# Mutating a minibinder against the Thoeris protein ThsB

A lone histidine sits among the tyrosines, lysines and other residues of a helical site on the target, the bacterial Thoeris protein ThsB TIR-like domain-containing protein. All structures and binding effects here are computed rather than measured.

Target sequence: MTTPNIFISHRWAYADDYDKLVDKFEEYSFSYLDYSVPINDPLDEDKTNKIKIALKEQIRQCNYLIIFANMAMANSYWCKYEIEVATHFNKPILSIKPHGYAGNIPTFIQNADTEGGPVGFNTPAIIRKICNKLDHPIPSGV

Starting binder, 65 residues: MKKELTKEEEEEAFDIYIDFKVRYGLGDSKEDLKSYLKDAREMFEKFDNPELRYYLNDMEKLLNQ

Each design makes one mutation in the running best, initially the starting binder, and is compared with it.

## Design 1: Val22Met

Q: Does Val22Met, in the binder's first helix, reduce predicted affinity?

A: Yes, it reduces it. Neither version has a reliable placement on the target, so contacts cannot explain the loss.

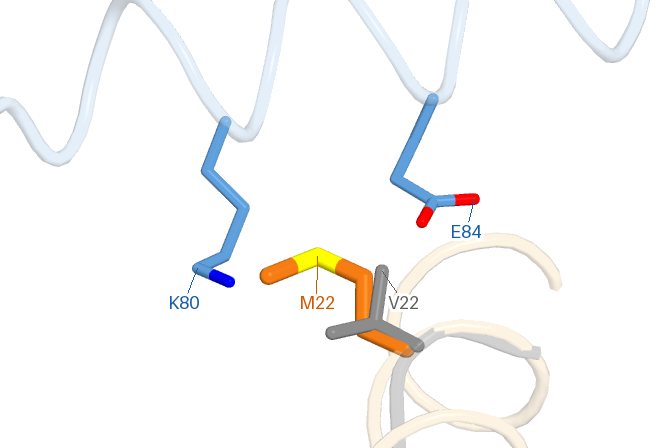
Val22Met (old side chain gray, new orange), with the old binder overlaid on the new pose and target Lys80 and Glu84 in blue. Here and below, any dashes link polar atoms that lie close in one sampled model; the text goes by what most predictions agree on, which may be fewer bonds.

## Design 2: Asp19Phe

Q: Can Asp19Phe be regarded as beneficial for engaging the target?

A: No, it is predicted to be detrimental. An aromatic ring replaces an acid in the first helix, but the binder's placement stays too uncertain to suggest a cause.

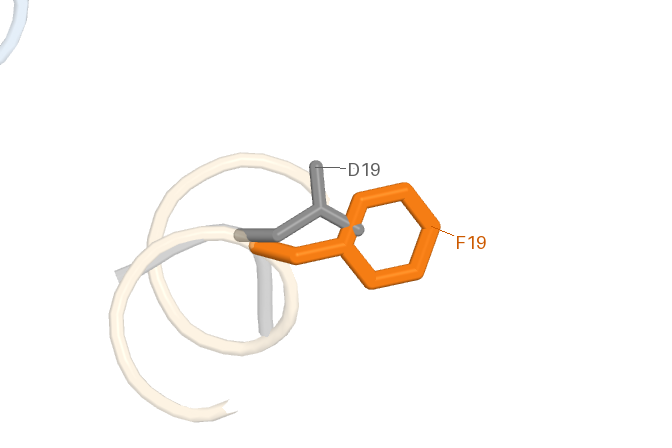
Asp19Phe, with the old binder overlaid on the new pose and no target residue near enough to draw.

## Design 3: Glu11Arg

Q: Is Glu11Arg tolerated without loss of predicted affinity?

A: Yes, with affinity about unchanged. Reversing this first-helix charge leaves the docking unresolved, and the starting binder remains the running best.

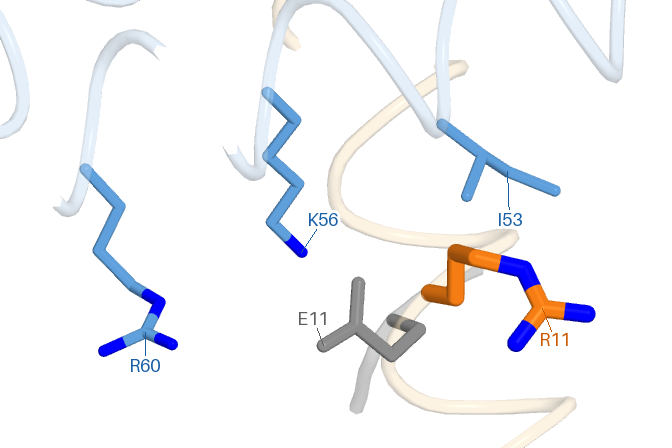
Glu11Arg with target Ile53, Lys56 and Arg60.

## Design 4: Phe14Gln

Q: Does Phe14Gln hurt predicted binding?

A: Yes, it hurts. The first helix trades a hydrophobic ring for a polar amide, though neither model offers dependable contacts to interpret.

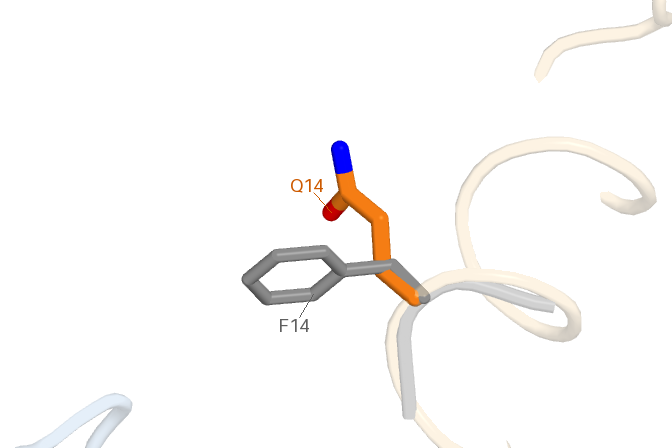
Phe14Gln, with the old binder superimposed on the new pose and no target residue within drawing range.

## Design 5: Asp15Ala

Q: Is Asp15Ala a help, a hindrance or neither for binding?

A: A large predicted help, and it becomes the running best. The binder now adopts a well-defined placement, with Ala15 in its first helix just brushing target Lys52 and Tyr81. A small, uncharged side chain may let the helix approach closely, and alanine also favors helix formation.

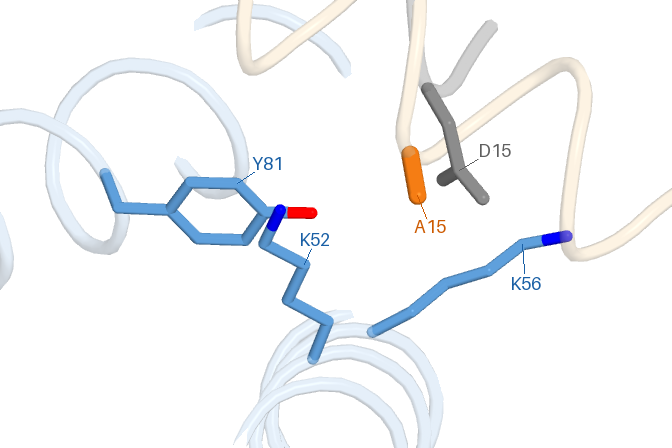
Asp15Ala with target Lys52, Lys56 and Tyr81.

## Design 6: Glu11Asp

Q: Does Glu11Asp reduce the binder's modelled affinity?

A: No, it raises it, and the mutation joins Ala15 in the running best. Binder Glu11 rests against target Ile53, whereas Asp11 forms a salt bridge with target Lys56. The shorter acid apparently positions its charge better.

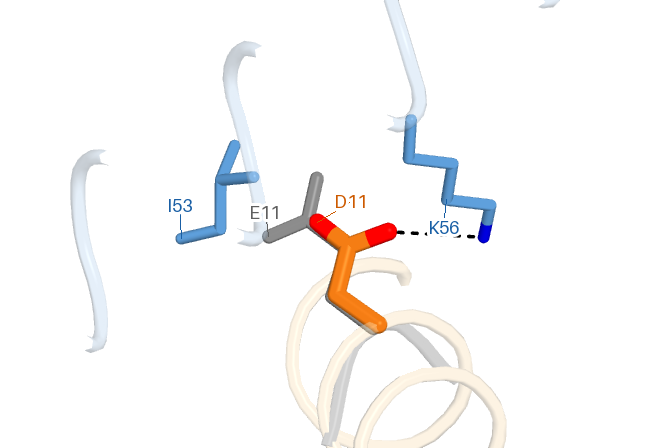
Glu11Asp with target Ile53 and Lys56.

## Design 7: Ile18Trp

Q: Can Ile18Trp be considered beneficial for engaging the target?

A: No, it is predicted to be highly detrimental. Ile18, in the binder's first helix, nestles against target Tyr81, Glu84 and Val85. With tryptophan the binder loses its defined placement, suggesting that the double ring is too bulky here.

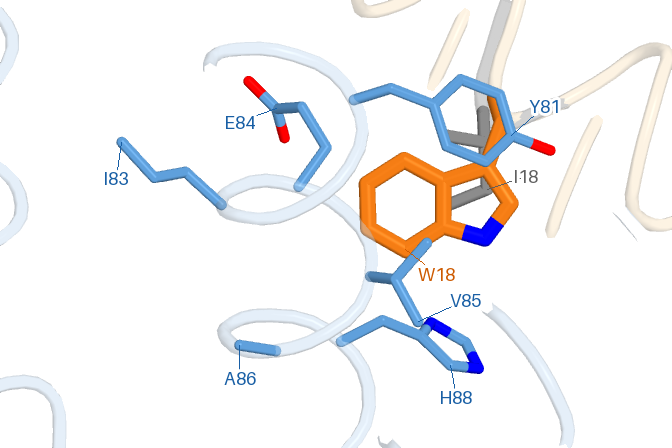
Ile18Trp overlaid on the earlier design's pose, with target residues including Tyr81, Glu84, Val85 and His88.

## Design 8: Gly25Asp

Q: Is Gly25Asp tolerated without loss of computed affinity?

A: Yes, with little change, and it is not carried forward. Gly25, in the binder's first helix, only grazes target Lys80. Asp25 lies against that lysine and forms a salt bridge, while binder Leu26 gains contact with target Tyr77. The cost of stripping water from the charges may offset these additions.

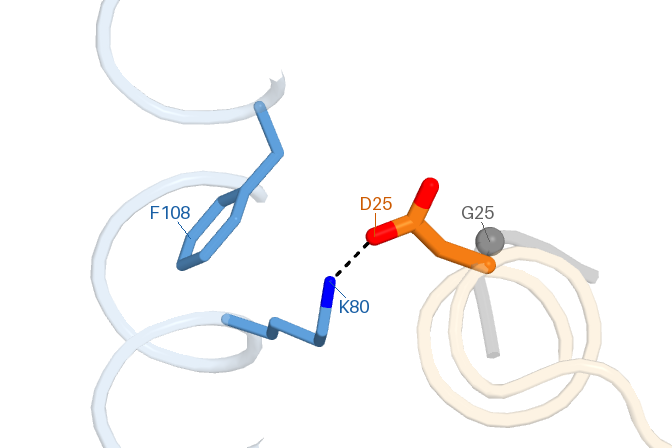
Gly25Asp with target Lys80 and Phe108.

## Design 9: Val22Ala

Q: Does Val22Ala hurt binding?

A: Yes, it is predicted to hurt. Binder Val22 touches target Tyr77, Lys80, Tyr81 and Glu84, but alanine no longer reaches Tyr81 or Glu84. Although binder Leu26 picks up target Tyr77, that seems not to replace the packing of valine's branches.

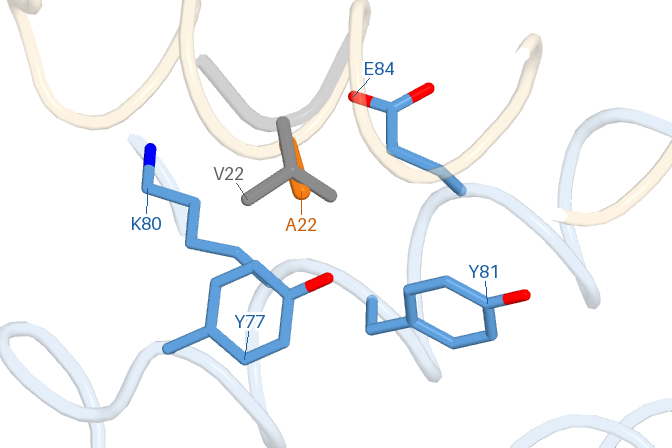
Val22Ala with target Tyr77, Lys80, Tyr81 and Glu84.

## Design 10: Ala15Phe

Q: What is the verdict on Ala15Phe: help, hindrance or neither?

A: A large hindrance to predicted binding. Binder Ala15 sits against target Lys52, and phenylalanine also reaches Ile53 and Lys56. Meanwhile, binder Lys7 comes close to the likewise positive target Lys56. The ring may shift the helix into a poorer fit despite its broader contact.

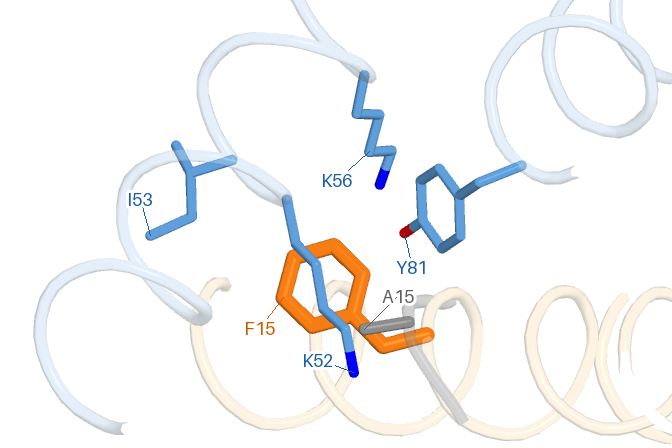
Ala15Phe with target Lys52, Ile53, Lys56 and Tyr81.

## Design 11: Phe14Tyr

Q: Does Phe14Tyr reduce predicted affinity?

A: Yes, sharply. Binder Phe14 fits among target Lys56, Val85, His88 and Phe89, and adding a hydroxyl leaves no reliable docking. This largely nonpolar niche probably lacks room or a hydrogen-bond partner for that group. The earlier loss with glutamine also fits a preference for a nonpolar side chain.

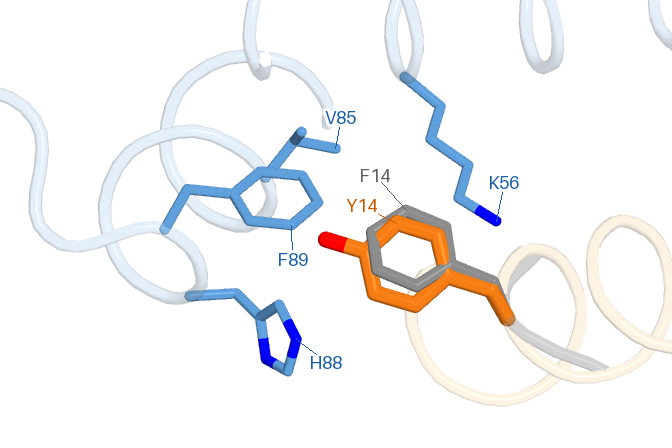
Phe14Tyr overlaid on the earlier design's pose, with target Lys56, Val85, His88 and Phe89.

## Design 12: Asp19Phe

Q: With Asp11 and Ala15 now in the binder, can Asp19Phe be regarded as beneficial?

A: No, it is strongly detrimental to modelled binding. Binder Asp19 hydrogen-bonds to target Tyr77. Phenylalanine cannot make that bond, which may be part of why the binder's placement becomes uncertain.

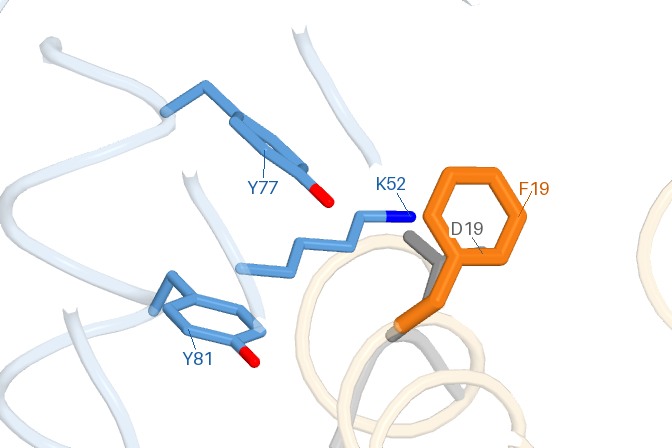
Asp19Phe with target Lys52, Tyr77 and Tyr81.

## Design 13: Tyr55Leu

Q: Is Tyr55Leu, in the binder's third helix, tolerated without loss of affinity?

A: No, predicted affinity is lost. The tyrosine skims target His88, while leucine makes no consistent target contact. So light a touch hardly explains the result, and an effect on the binder's own packing is possible.

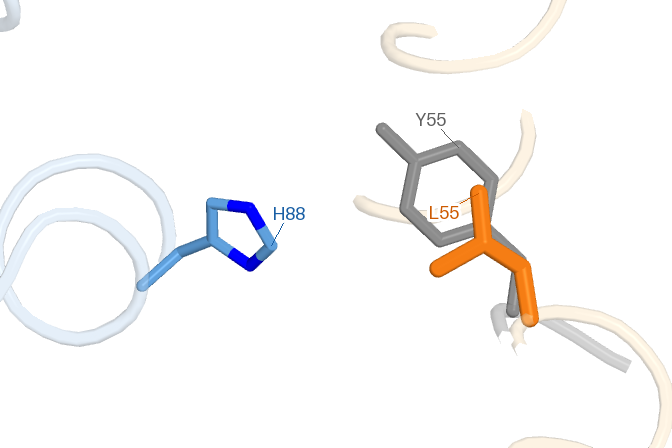
Tyr55Leu with target His88.

## Design 14: Asp19Asn

Q: Does Asp19Asn hurt computed binding?

A: Yes, it hurts. Both side chains hydrogen-bond to target Tyr77, so that bond does not explain the difference. Aspartate's negative charge may matter, perhaps by strengthening the bond or attracting nearby target Lys52.

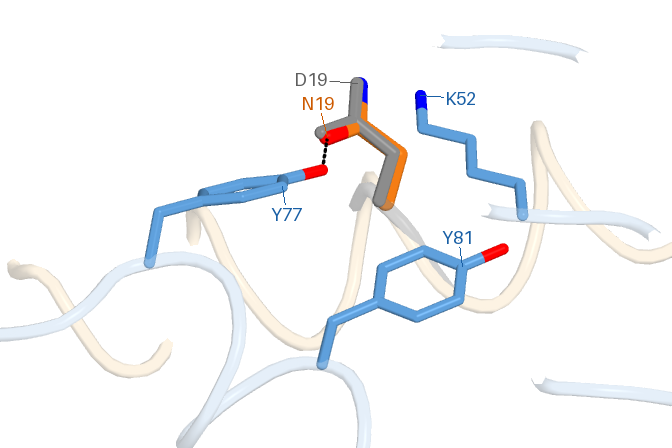
Asp19Asn with target Lys52, Tyr77 and Tyr81.

## Design 15: Asp19Met

Q: Is Asp19Met a help, a hindrance or neither for binding?

A: A major predicted hindrance. Methionine lies against target Lys52, Tyr77 and Tyr81 but gives up the hydrogen bond to Tyr77. Alongside phenylalanine and asparagine, it suggests that both charge and hydrogen bonding count here.

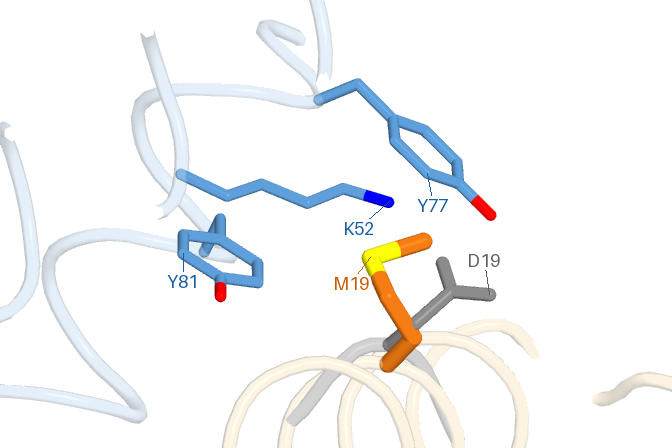
Asp19Met with target Lys52, Tyr77 and Tyr81.

## Design 16: Ala15Lys

Q: Does Ala15Lys reduce the binder's expected affinity?

A: Yes, greatly. Both side chains contact target Lys52, and binder Asp19 gains a salt bridge to that residue. Lysine's positive charge may be unwelcome there, but size is the simpler inference, since aspartate and phenylalanine also fare much worse than alanine.

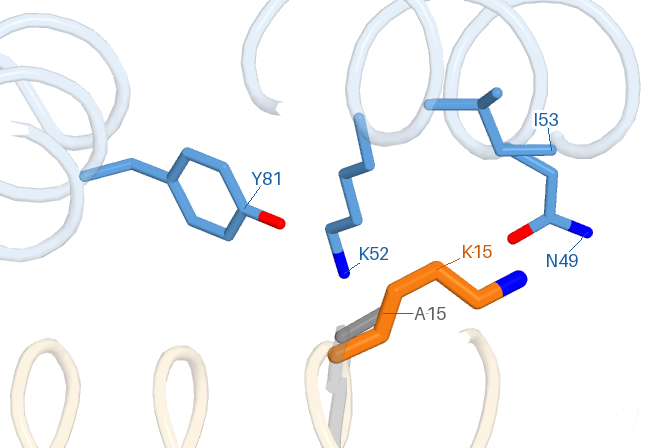
Ala15Lys with target Asn49, Lys52, Ile53 and Tyr81.

## Glu11Asp with Asp15Ala

The best overall is design 6, which carries Glu11Asp and Asp15Ala. It has a confidently modelled interface and is predicted to bind far better than the starting binder.

Final sequence: MKKELTKEEEDEAFAIYIDFKVRYGLGDSKEDLKSYLKDAREMFEKFDNPELRYYLNDMEKLLNQ

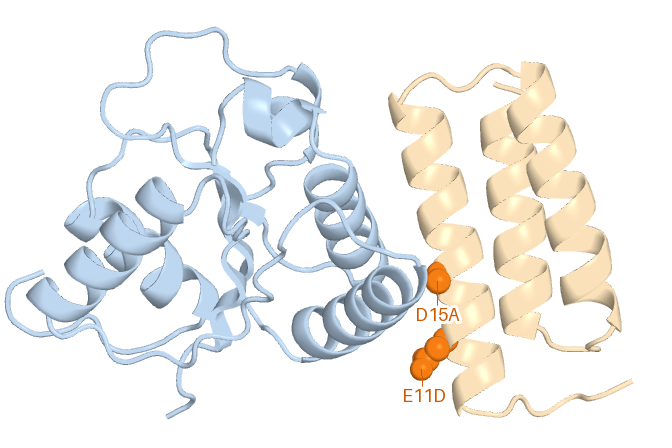
The whole final complex, with the target pale blue, the binder pale orange and the side chains from Glu11Asp and Asp15Ala as orange spheres.

## What this target wants from a binder

The predictions favor an interface carried by the binder's first helix, with a closely fitted nonpolar center. Binder Phe14 meets target Lys56, Val85, His88 and Phe89, while binder Ile18 and Val22 cover the surface around target Tyr81. Binder position 15, beside target Lys52, does best with a small side chain, alanine.

Around that center, the models favor short acids: binder Asp11 for a salt bridge to target Lys56, and binder Asp19 for a hydrogen bond to target Tyr77. Binder Lys21 pairs with target Glu84 and binder Leu26 leans on target Lys80, though neither is tested by mutation.

On the binder, the predictions argue against bulk at positions 15 and 18, polar groups at 14, removing the acid at 19, alanine or methionine at 22, and leucine at 55. Added contacts, even a salt bridge from position 25, do not by themselves improve predicted binding.